The target is the Type II secretion system protein GspE N-terminal domain-containing protein, from bacteria.

Target sequence: MAIEEYEKRFGAIAVEQGYISLEQLLEAMKVQVTEDIEQKKHRPIGQILFELGYMSDSQIEEVLDLVVPKNG

Starting antibody Fv, numbered sequentially along each chain: VH: QVQLVQSGAEVKKPGASVKVSCKVSGYTFRHLIIHWVRQAPGKGLEWMGGFWVKRGDAIYAQKFQGRVTMTEDTSTDTAYMELSSLRSEDTAVYYCATADALFLRFTIFDPWGRGTLVTVSS VL: QSALTQPPSASGSPGQSVTISCTGTSSNVLDYYGLSWYQQHPGKAPKLMIYEASQRPSGVPDRFSGSKSGNTASLTVSGLQAEDEADYYCSSGFDNPWSAVFGTGTKVTVL

Structure prediction before any mutation:
Amino acid sequence: MAIEEYEKRFGAIAVEQGYISLEQLLEAMKVQVTEDIEQKKHRPIGQILFELGYMSDSQIEEVLDLVVPKNG
Amino acid sequence: QVQLVQSGAEVKKPGASVKVSCKVSGYTFRHLIIHWVRQAPGKGLEWMGGFWVKRGDAIYAQKFQGRVTMTEDTSTDTAYMELSSLRSEDTAVYYCATADALFLRFTIFDPWGRGTLVTVSS
Amino acid sequence: QSALTQPPSASGSPGQSVTISCTGTSSNVLDYYGLSWYQQHPGKAPKLMIYEASQRPSGVPDRFSGSKSGNTASLTVSGLQAEDEADYYCSSGFDNPWSAVFGTGTKVTVL
């Protein structure tokens, strides 16, 4: 699974866990797409959500635990 | 500012093990993946594996599977890499490097330790 | 896993530009988040020069630029200076998102 696929799952799981609303996710996705188009850069969705103040580092850690398979 | 301090150079005989340490300061240790990369004299960089501190989980390059163990001690913010059954071709500089797991930068290595020379001589 | 492919060497005169390629394989497909470039002077640890394909860390001069097109990444060093003489490595993550592979390395010589 490419890292882009983990990013998509991150957003969905963050909403599912109640850490953000769908509207907050869509706002962050708009920021991401706008940066990609206007600045030719691509910040991960979790970084944007953190910098917007919608997710804490602890919440991001919990979502990552669900998104990234346990290696084993 | 993040600093990585590695243990000193080691000389080992074939068949022995070596355990290299990497003490991290200046950042939240649990947010990190600690990677280990080696470089034989005159050769390129070779990724050995990584330890994801928060998850308590390791991943190893296939070449080292069964000979390498990566661990940590969160009370001292120190990562360890142990390589067993040493051979002369394991002579290399062993680097630790950190990646910030928090934002999907799992394999962006910054900063690096200064390296630990391990010499395996018969 | 096969290393990412880089030319073994590249050279330019002071003030010129040098471009180094990094090509993935079908099993090691390059990705924006995991794609990075490292500079290594003799006897020193590698230093991060470019991350996320094209981003410069603080303190890296803007004459270093990176790009990615398909399964090939490029590092361009413009305005070559003597201190740019070093080995350069690309790196990428892939299917297991915290596993990595380095490129074969490119020795850049400033003539």

All structures and binding effects described here came from computer prediction, not laboratory measurement.

## Trial 1: Heavy-chain 102 and 103

The variant with heavy-chain leucine 102 to tyrosine and phenylalanine 103 to serine was predicted to bind far worse than the starting design. Leu102 had rested against target Asp57 and Ile60, and Phe103 against Gly46, Gln47 and Phe50. Serine offers little nonpolar surface to replace a ring, but the new complex was too uncertain to interpret.

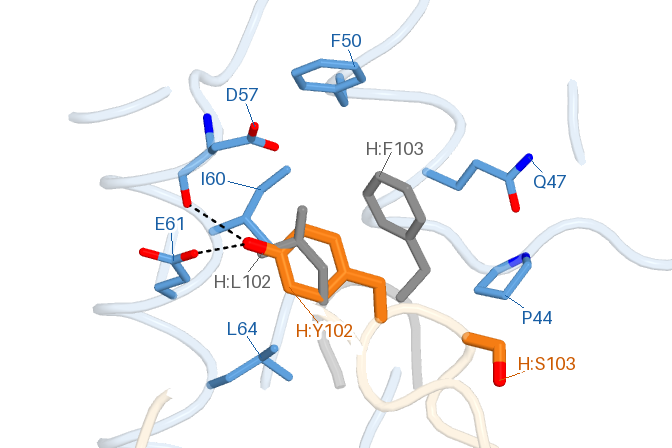
Heavy-chain leucine 102 to tyrosine and phenylalanine 103 to serine near target Gln47, Phe50, Asp57 and Ile60, with old side chains gray, new ones orange and target residues blue. Each close-up shows one of several predicted models, with close polar atoms joined by dashes; the text counts only contacts that most of the models share.

## Trial 2: Heavy-chain 102 and 103 again

With heavy-chain leucine 102 to tyrosine and phenylalanine 103 to threonine, the predicted hold on the target loosened. Tyr102 kept leucine's contacts and hydrogen-bonded to target Asp57, while heavy-chain His31 lost that partner. Thr103 reached only target Pro44. It fared less badly than serine, perhaps because its extra methyl group preserved some packing.

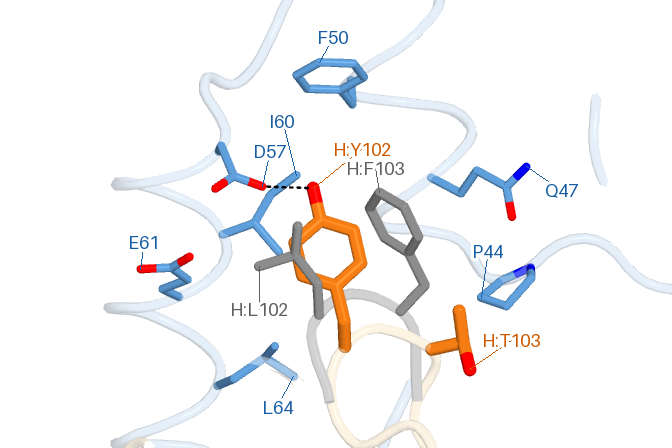
Heavy-chain leucine 102 to tyrosine and phenylalanine 103 to threonine near target Pro44, Phe50, Asp57 and Ile60.

## Trial 3: Light-chain 33 and 95

In simulations, the variant with light-chain tyrosine 33 to phenylalanine and aspartate 95 to asparagine was predicted to bind about as favorably as the best design so far, still the original. Removing the hydroxyl cost hydrogen bonds to target Glu7 and His42, but the ring stayed against Ile3 and His42. Asn95 gained contact with target Ile3 and a backbone hydrogen bond to Tyr6, possibly compensating. Neither edit was kept.

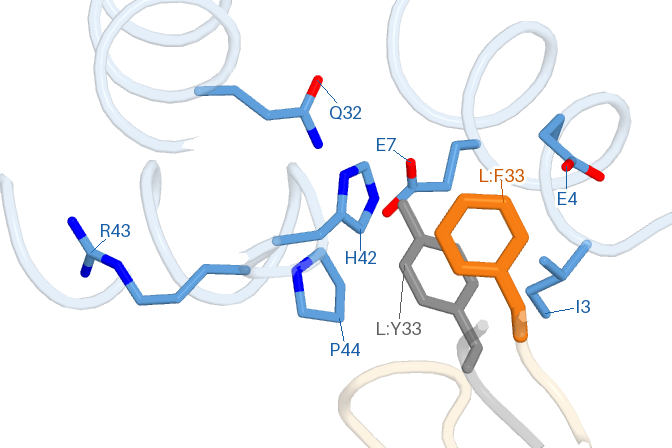
Light-chain tyrosine 33 to phenylalanine near target Ile3, Glu4, Glu7 and His42.

## Trial 4: Heavy-chain 103, light-chain 33, 95 and 97

Heavy-chain phenylalanine 103 to tyrosine came with light-chain tyrosine 33 to histidine, aspartate 95 to glycine and proline 97 to alanine. Computed affinity was on par with the best design so far, which stayed in place. Tyr103 lost target Phe50 but retained Gly46 and Gln47, suggesting that another aromatic ring could serve. His33 and Ala97 both met target Ile3, while Gly95 only grazed Ala2.

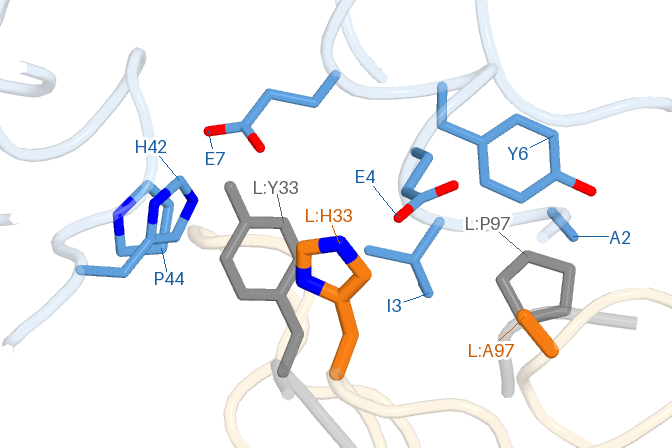
Light-chain tyrosine 33 to histidine and proline 97 to alanine near target Ile3, Glu4 and Tyr6.

## Trial 5: Heavy-chain 30 and 105, light-chain 31 and 55

According to the prediction, heavy-chain arginine 30 to histidine and arginine 105 to serine, with light-chain aspartate 31 to histidine and glutamine 55 to glutamate, made the binder worse at holding the target. The arginines' salt bridge to target Glu61 and hydrogen bond to Gln47 disappeared. Light-chain His31 removed a negative charge near target Glu4, apparently too small a compensation, and Glu55 lay against Lys41 without forming a salt bridge.

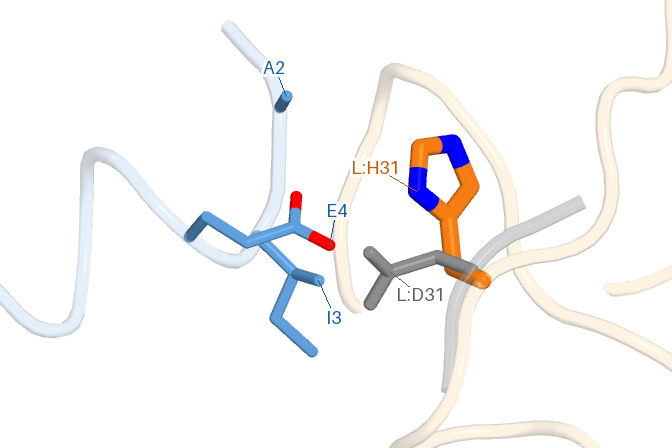
Light-chain aspartate 31 to histidine near target Ala2, Ile3 and Glu4.

## Trial 6: Heavy-chain 55 and 102

Given heavy-chain arginine 55 to glutamate and leucine 102 to tyrosine, the target was expected to find the antibody a far looser partner. Arg55 had paired with target Asp65 and hydrogen-bonded to the backbone of Leu64, Val68 and Pro69. Glutamate could not donate those bonds and put like charge beside Asp65, which probably outweighed its new salt bridge to Lys70. Tyr102 again bonded to target Asp57.

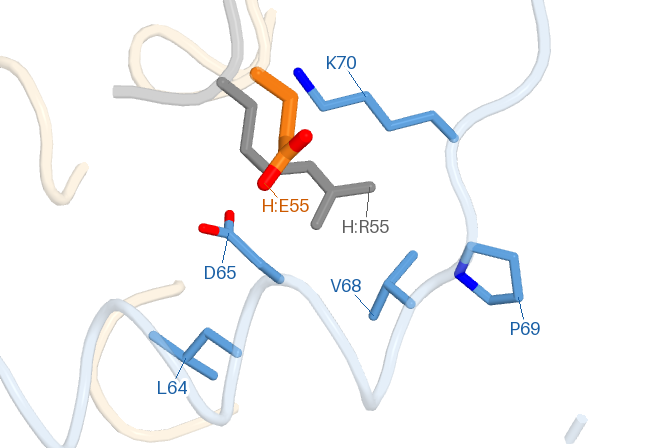
Heavy-chain arginine 55 to glutamate near target Asp65, Val68 and Lys70.

## Trial 7: Heavy-chain 57 and 102, light-chain 31 and 54

Heavy-chain aspartate 57 to methionine and leucine 102 to phenylalanine, plus light-chain aspartate 31 to asparagine and serine 54 to alanine, were predicted to be detrimental. Methionine could not reproduce aspartate's hydrogen bond to the target Asn71 backbone. Phe102 added contact with target Glu61, but light-chain Asn31 drew back from Ile3, and Ala54 lost a faint contact with Lys40. Several small losses may have accumulated.

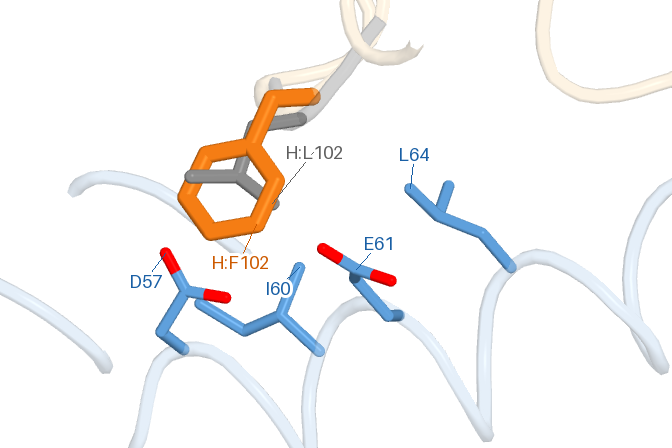
Heavy-chain leucine 102 to phenylalanine near target Asp57, Ile60 and Glu61.

## Trial 8: Heavy-chain 57 and 102

With heavy-chain aspartate 57 to tryptophan and leucine 102 to lysine, the modelled grip weakened. Trp57 traded target Asn71 for Gly72 and a hydrogen bond to the Lys70 backbone. Lys102 formed a salt bridge with target Asp57, but heavy-chain His31 lost its contacts there, so the new bond may merely have displaced an existing one.

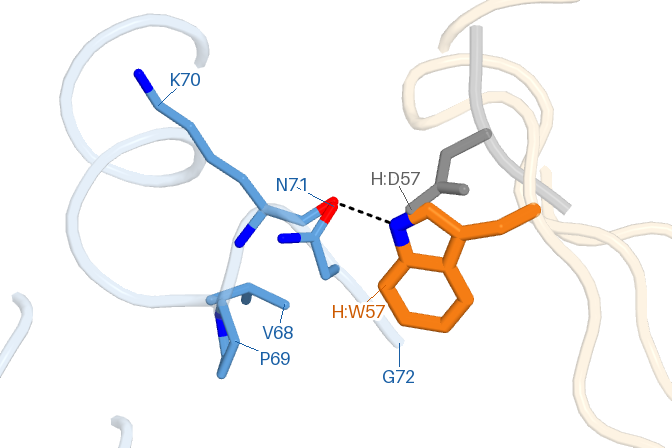
Heavy-chain aspartate 57 to tryptophan near target Lys70, Asn71 and Gly72.

## Trial 9: Light-chain 93 and 97

The variant with light-chain glycine 93 to proline and proline 97 to tyrosine was predicted to bind more favorably than the best design so far, and replaced it. Tyr97 kept contact with target Tyr6, reached Val68 and hydrogen-bonded to the Pro69 backbone. Position 93 had no stable contact before or after, though proline may have stiffened CDR-L3. Heavy-chain Arg30 also gained a salt bridge to target Asp57.

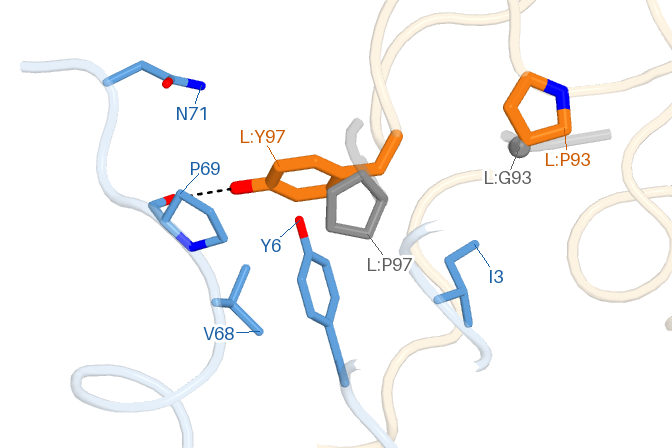
Light-chain glycine 93 to proline and proline 97 to tyrosine near target Ile3, Tyr6, Val68 and Pro69.

## Trial 10: Heavy-chain 103 and 106

In silico, heavy-chain phenylalanine 103 to isoleucine and phenylalanine 106 to leucine sharply lowered predicted affinity relative to the best design so far. The first ring had covered target Gly46, Gln47 and Phe50, the second Ile3 and Val68. No reliable binding arrangement emerged. Both replacements were hydrophobic, so size or flatness probably mattered in at least one position.

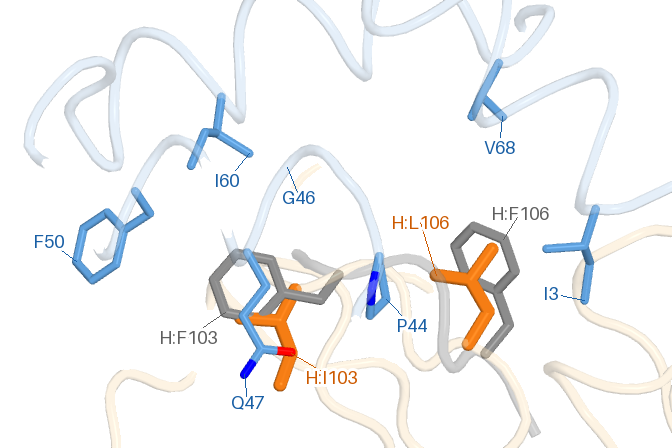
Heavy-chain phenylalanine 103 to isoleucine and phenylalanine 106 to leucine near target Ile3, Gln47, Phe50 and Val68.

## Trial 11: Heavy-chain 31, 54 and 108, light-chain 97

Heavy-chain histidine 31 to lysine, lysine 54 to arginine and isoleucine 108 to asparagine, with light-chain tyrosine 97 to proline, made the binder better at holding the target, according to the prediction. All were carried forward.

Lys31 replaced histidine's hydrogen bonds with a salt bridge to target Asp57, which heavy-chain Arg30 relinquished. Arg54 bridged both target Glu61 and Asp65, where lysine had bridged only Asp65. Better charge pairing along this acidic helix plausibly helped. Asn108 stayed clear of the target, and the restored Pro97 held Tyr6 and Val68 without tyrosine's hydrogen bond.

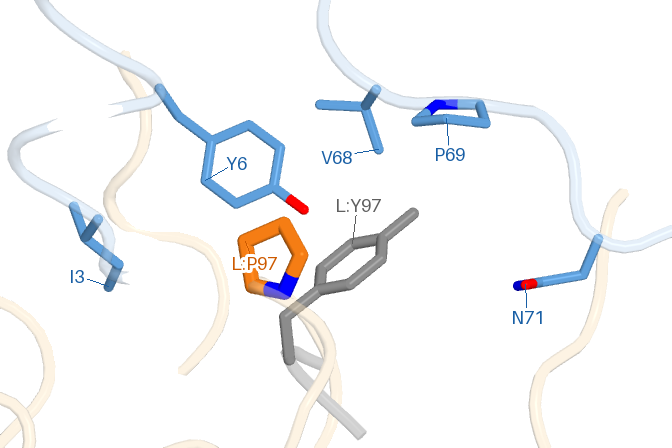
Light-chain tyrosine 97 to proline near target Tyr6, Val68 and Pro69.

## Trial 12: Heavy-chain 55 and 103

Heavy-chain arginine 55 to isoleucine and phenylalanine 103 to glycine were expected to give the target a much looser partner than the best design so far. The edits removed both the charge paired with target Asp65 and the ring spanning Pro44, Gly46, Gln47 and Phe50. The complex could not be modelled dependably, leaving each loss's share unknown.

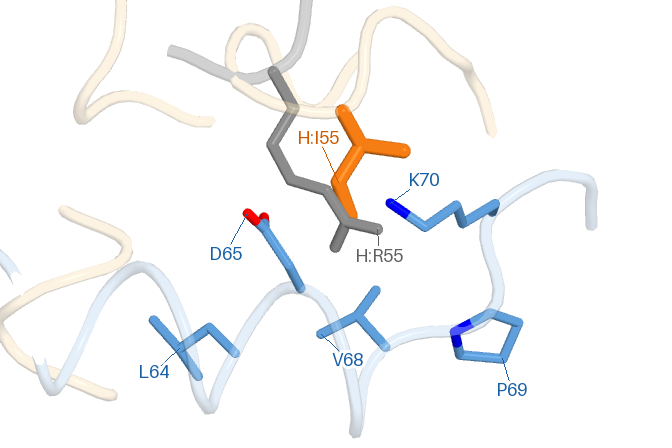
Heavy-chain arginine 55 to isoleucine near target Asp65, Val68 and Lys70.

## Trial 13: Heavy-chain 30, light-chain 33, 93 and 95

Heavy-chain arginine 30 to aspartate, with light-chain tyrosine 33, proline 93 and aspartate 95 each to phenylalanine, was predicted to be highly detrimental. Asp30 lost the salt bridge to target Glu61, although heavy-chain Lys31 picked it up. Phe93 only brushed target Ile3, where proline had come to pack. Phe33 retained Ile3 and His42, and Phe95 spread over Met1, Ile3, Tyr6 and Val68. Reversing a charge near the acidic helix and loosening CDR-L3 may have outweighed that extra packing.

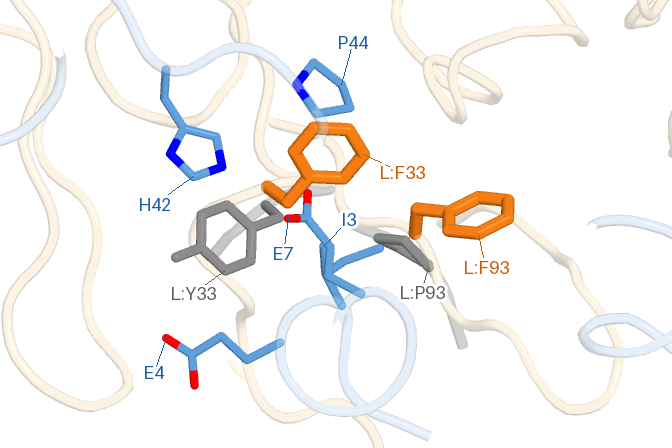
Light-chain tyrosine 33 and proline 93 to phenylalanine near target Ile3, His42 and Pro44.

## Trial 14: Heavy-chain 52, 54 and 59, light-chain 33

With heavy-chain tryptophan 52 to isoleucine, arginine 54 to asparagine and isoleucine 59 to arginine, plus light-chain tyrosine 33 to threonine, the computed hold loosened greatly. Neutral Asn54 lost the salt bridges to target Glu61 and Asp65, a likely contributor. Thr33 kept Ile3 but no longer reached Glu4 or His42. Ile52 gave up a marginal contact with target Val68, while Arg59 preserved the one with Asn71.

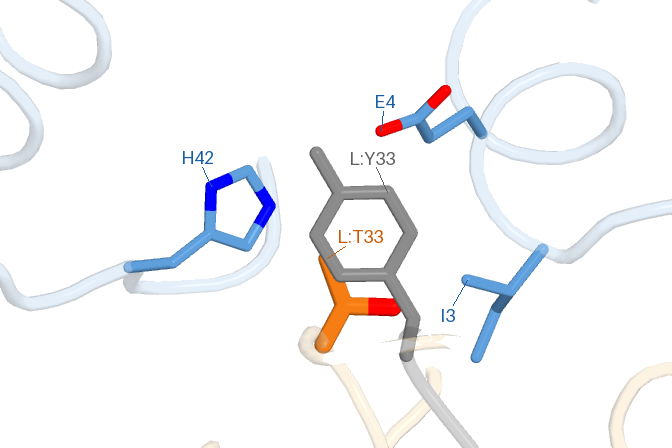
Light-chain tyrosine 33 to threonine near target Ile3, Glu4 and His42.

## Trial 15: Heavy-chain 105 and 110

In simulations, the variant with heavy-chain arginine 105 to proline and aspartate 110 to glutamate was predicted to bind more favorably than the best design so far, and both edits were kept. Arg105 had touched target Pro44 and hydrogen-bonded to the His42 backbone, whereas Pro105 settled against Ile3. Position 110 remained out of contact. Proline may have steadied CDR-H3, but the contacts alone did not explain the gain.

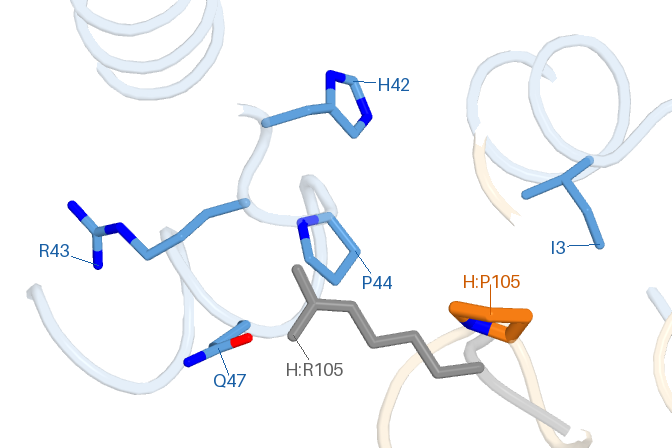
Heavy-chain arginine 105 to proline near target Ile3, His42 and Pro44.

## Trial 16: Heavy-chain 104, light-chain 31

With heavy-chain leucine 104 to glutamate and light-chain aspartate 31 to glutamate, computed affinity declined relative to the best design so far. Leu104 had nestled against target Ile3, Tyr6 and Glu7, but Glu104 made only glancing contacts, probably because a carboxylate suited this nonpolar and acidic patch poorly. Glu31 added a hydrogen bond to the target Glu4 backbone while approaching its negative charge.

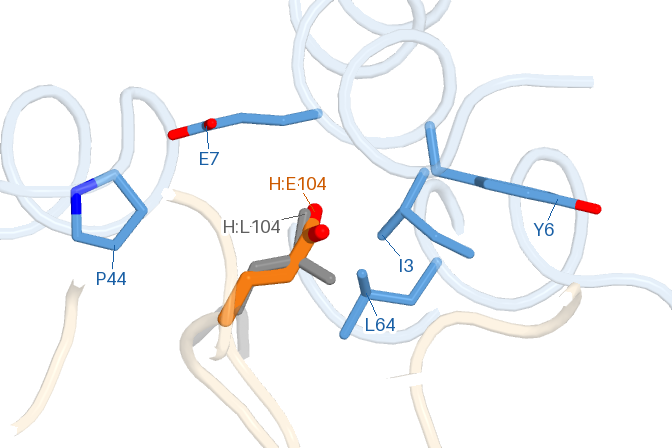
Heavy-chain leucine 104 to glutamate near target Ile3, Tyr6 and Glu7.

## What the target wants

The best design overall came from trial 15 and was predicted to bind far better than the start. It carried heavy-chain Lys31, Arg54, Pro105, Asn108 and Glu110, and light-chain Pro93.

Final sequence: VH: QVQLVQSGAEVKKPGASVKVSCKVSGYTFRKLIIHWVRQAPGKGLEWMGGFWVRRGDAIYAQKFQGRVTMTEDTSTDTAYMELSSLRSEDTAVYYCATADALFLPFTNFEPWGRGTLVTVSS VL: QSALTQPPSASGSPGQSVTISCTGTSSNVLDYYGLSWYQQHPGKAPKLMIYEASQRPSGVPDRFSGSKSGNTASLTVSGLQAEDEADYYCSSPFDNPWSAVFGTGTKVTVL

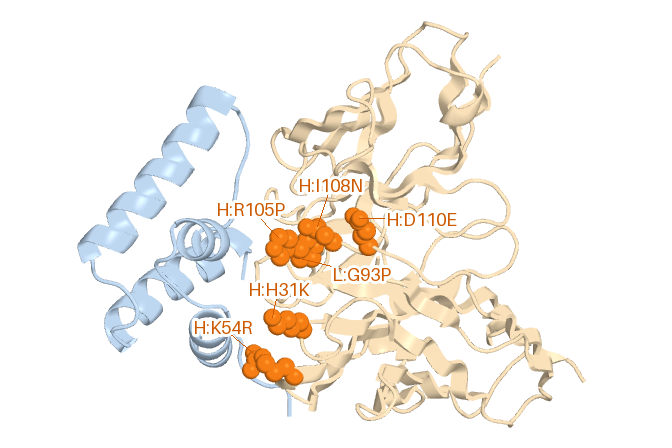
The final complex, with the target pale blue, the binder pale orange and side chains differing from the start as orange spheres.

The predictions favored positive side chains facing target Asp57, Glu61 and Asp65, supplied by heavy-chain Lys31, Arg54 and Arg55, and retention of nearby Arg30. They also favored heavy-chain Asp57 bonding to the target Asn71 backbone.

In CDR-H3, they favored an aromatic ring at 103 over target Gly46, Gln47 and Phe50, Leu102 against Ile60, Leu104 against Ile3 and Tyr6, and Phe106 against Leu64. Around target Ile3 and Tyr6, the preferred partners included heavy-chain Pro105, light-chain Pro93 and Pro97, and a ring at light-chain 33.

They disfavored variants that removed the ring at heavy-chain 103, stripped positive charge from beside the acidic helix, or put glutamate at heavy-chain 104. Because edits came in groups, these single-position preferences remain inferences.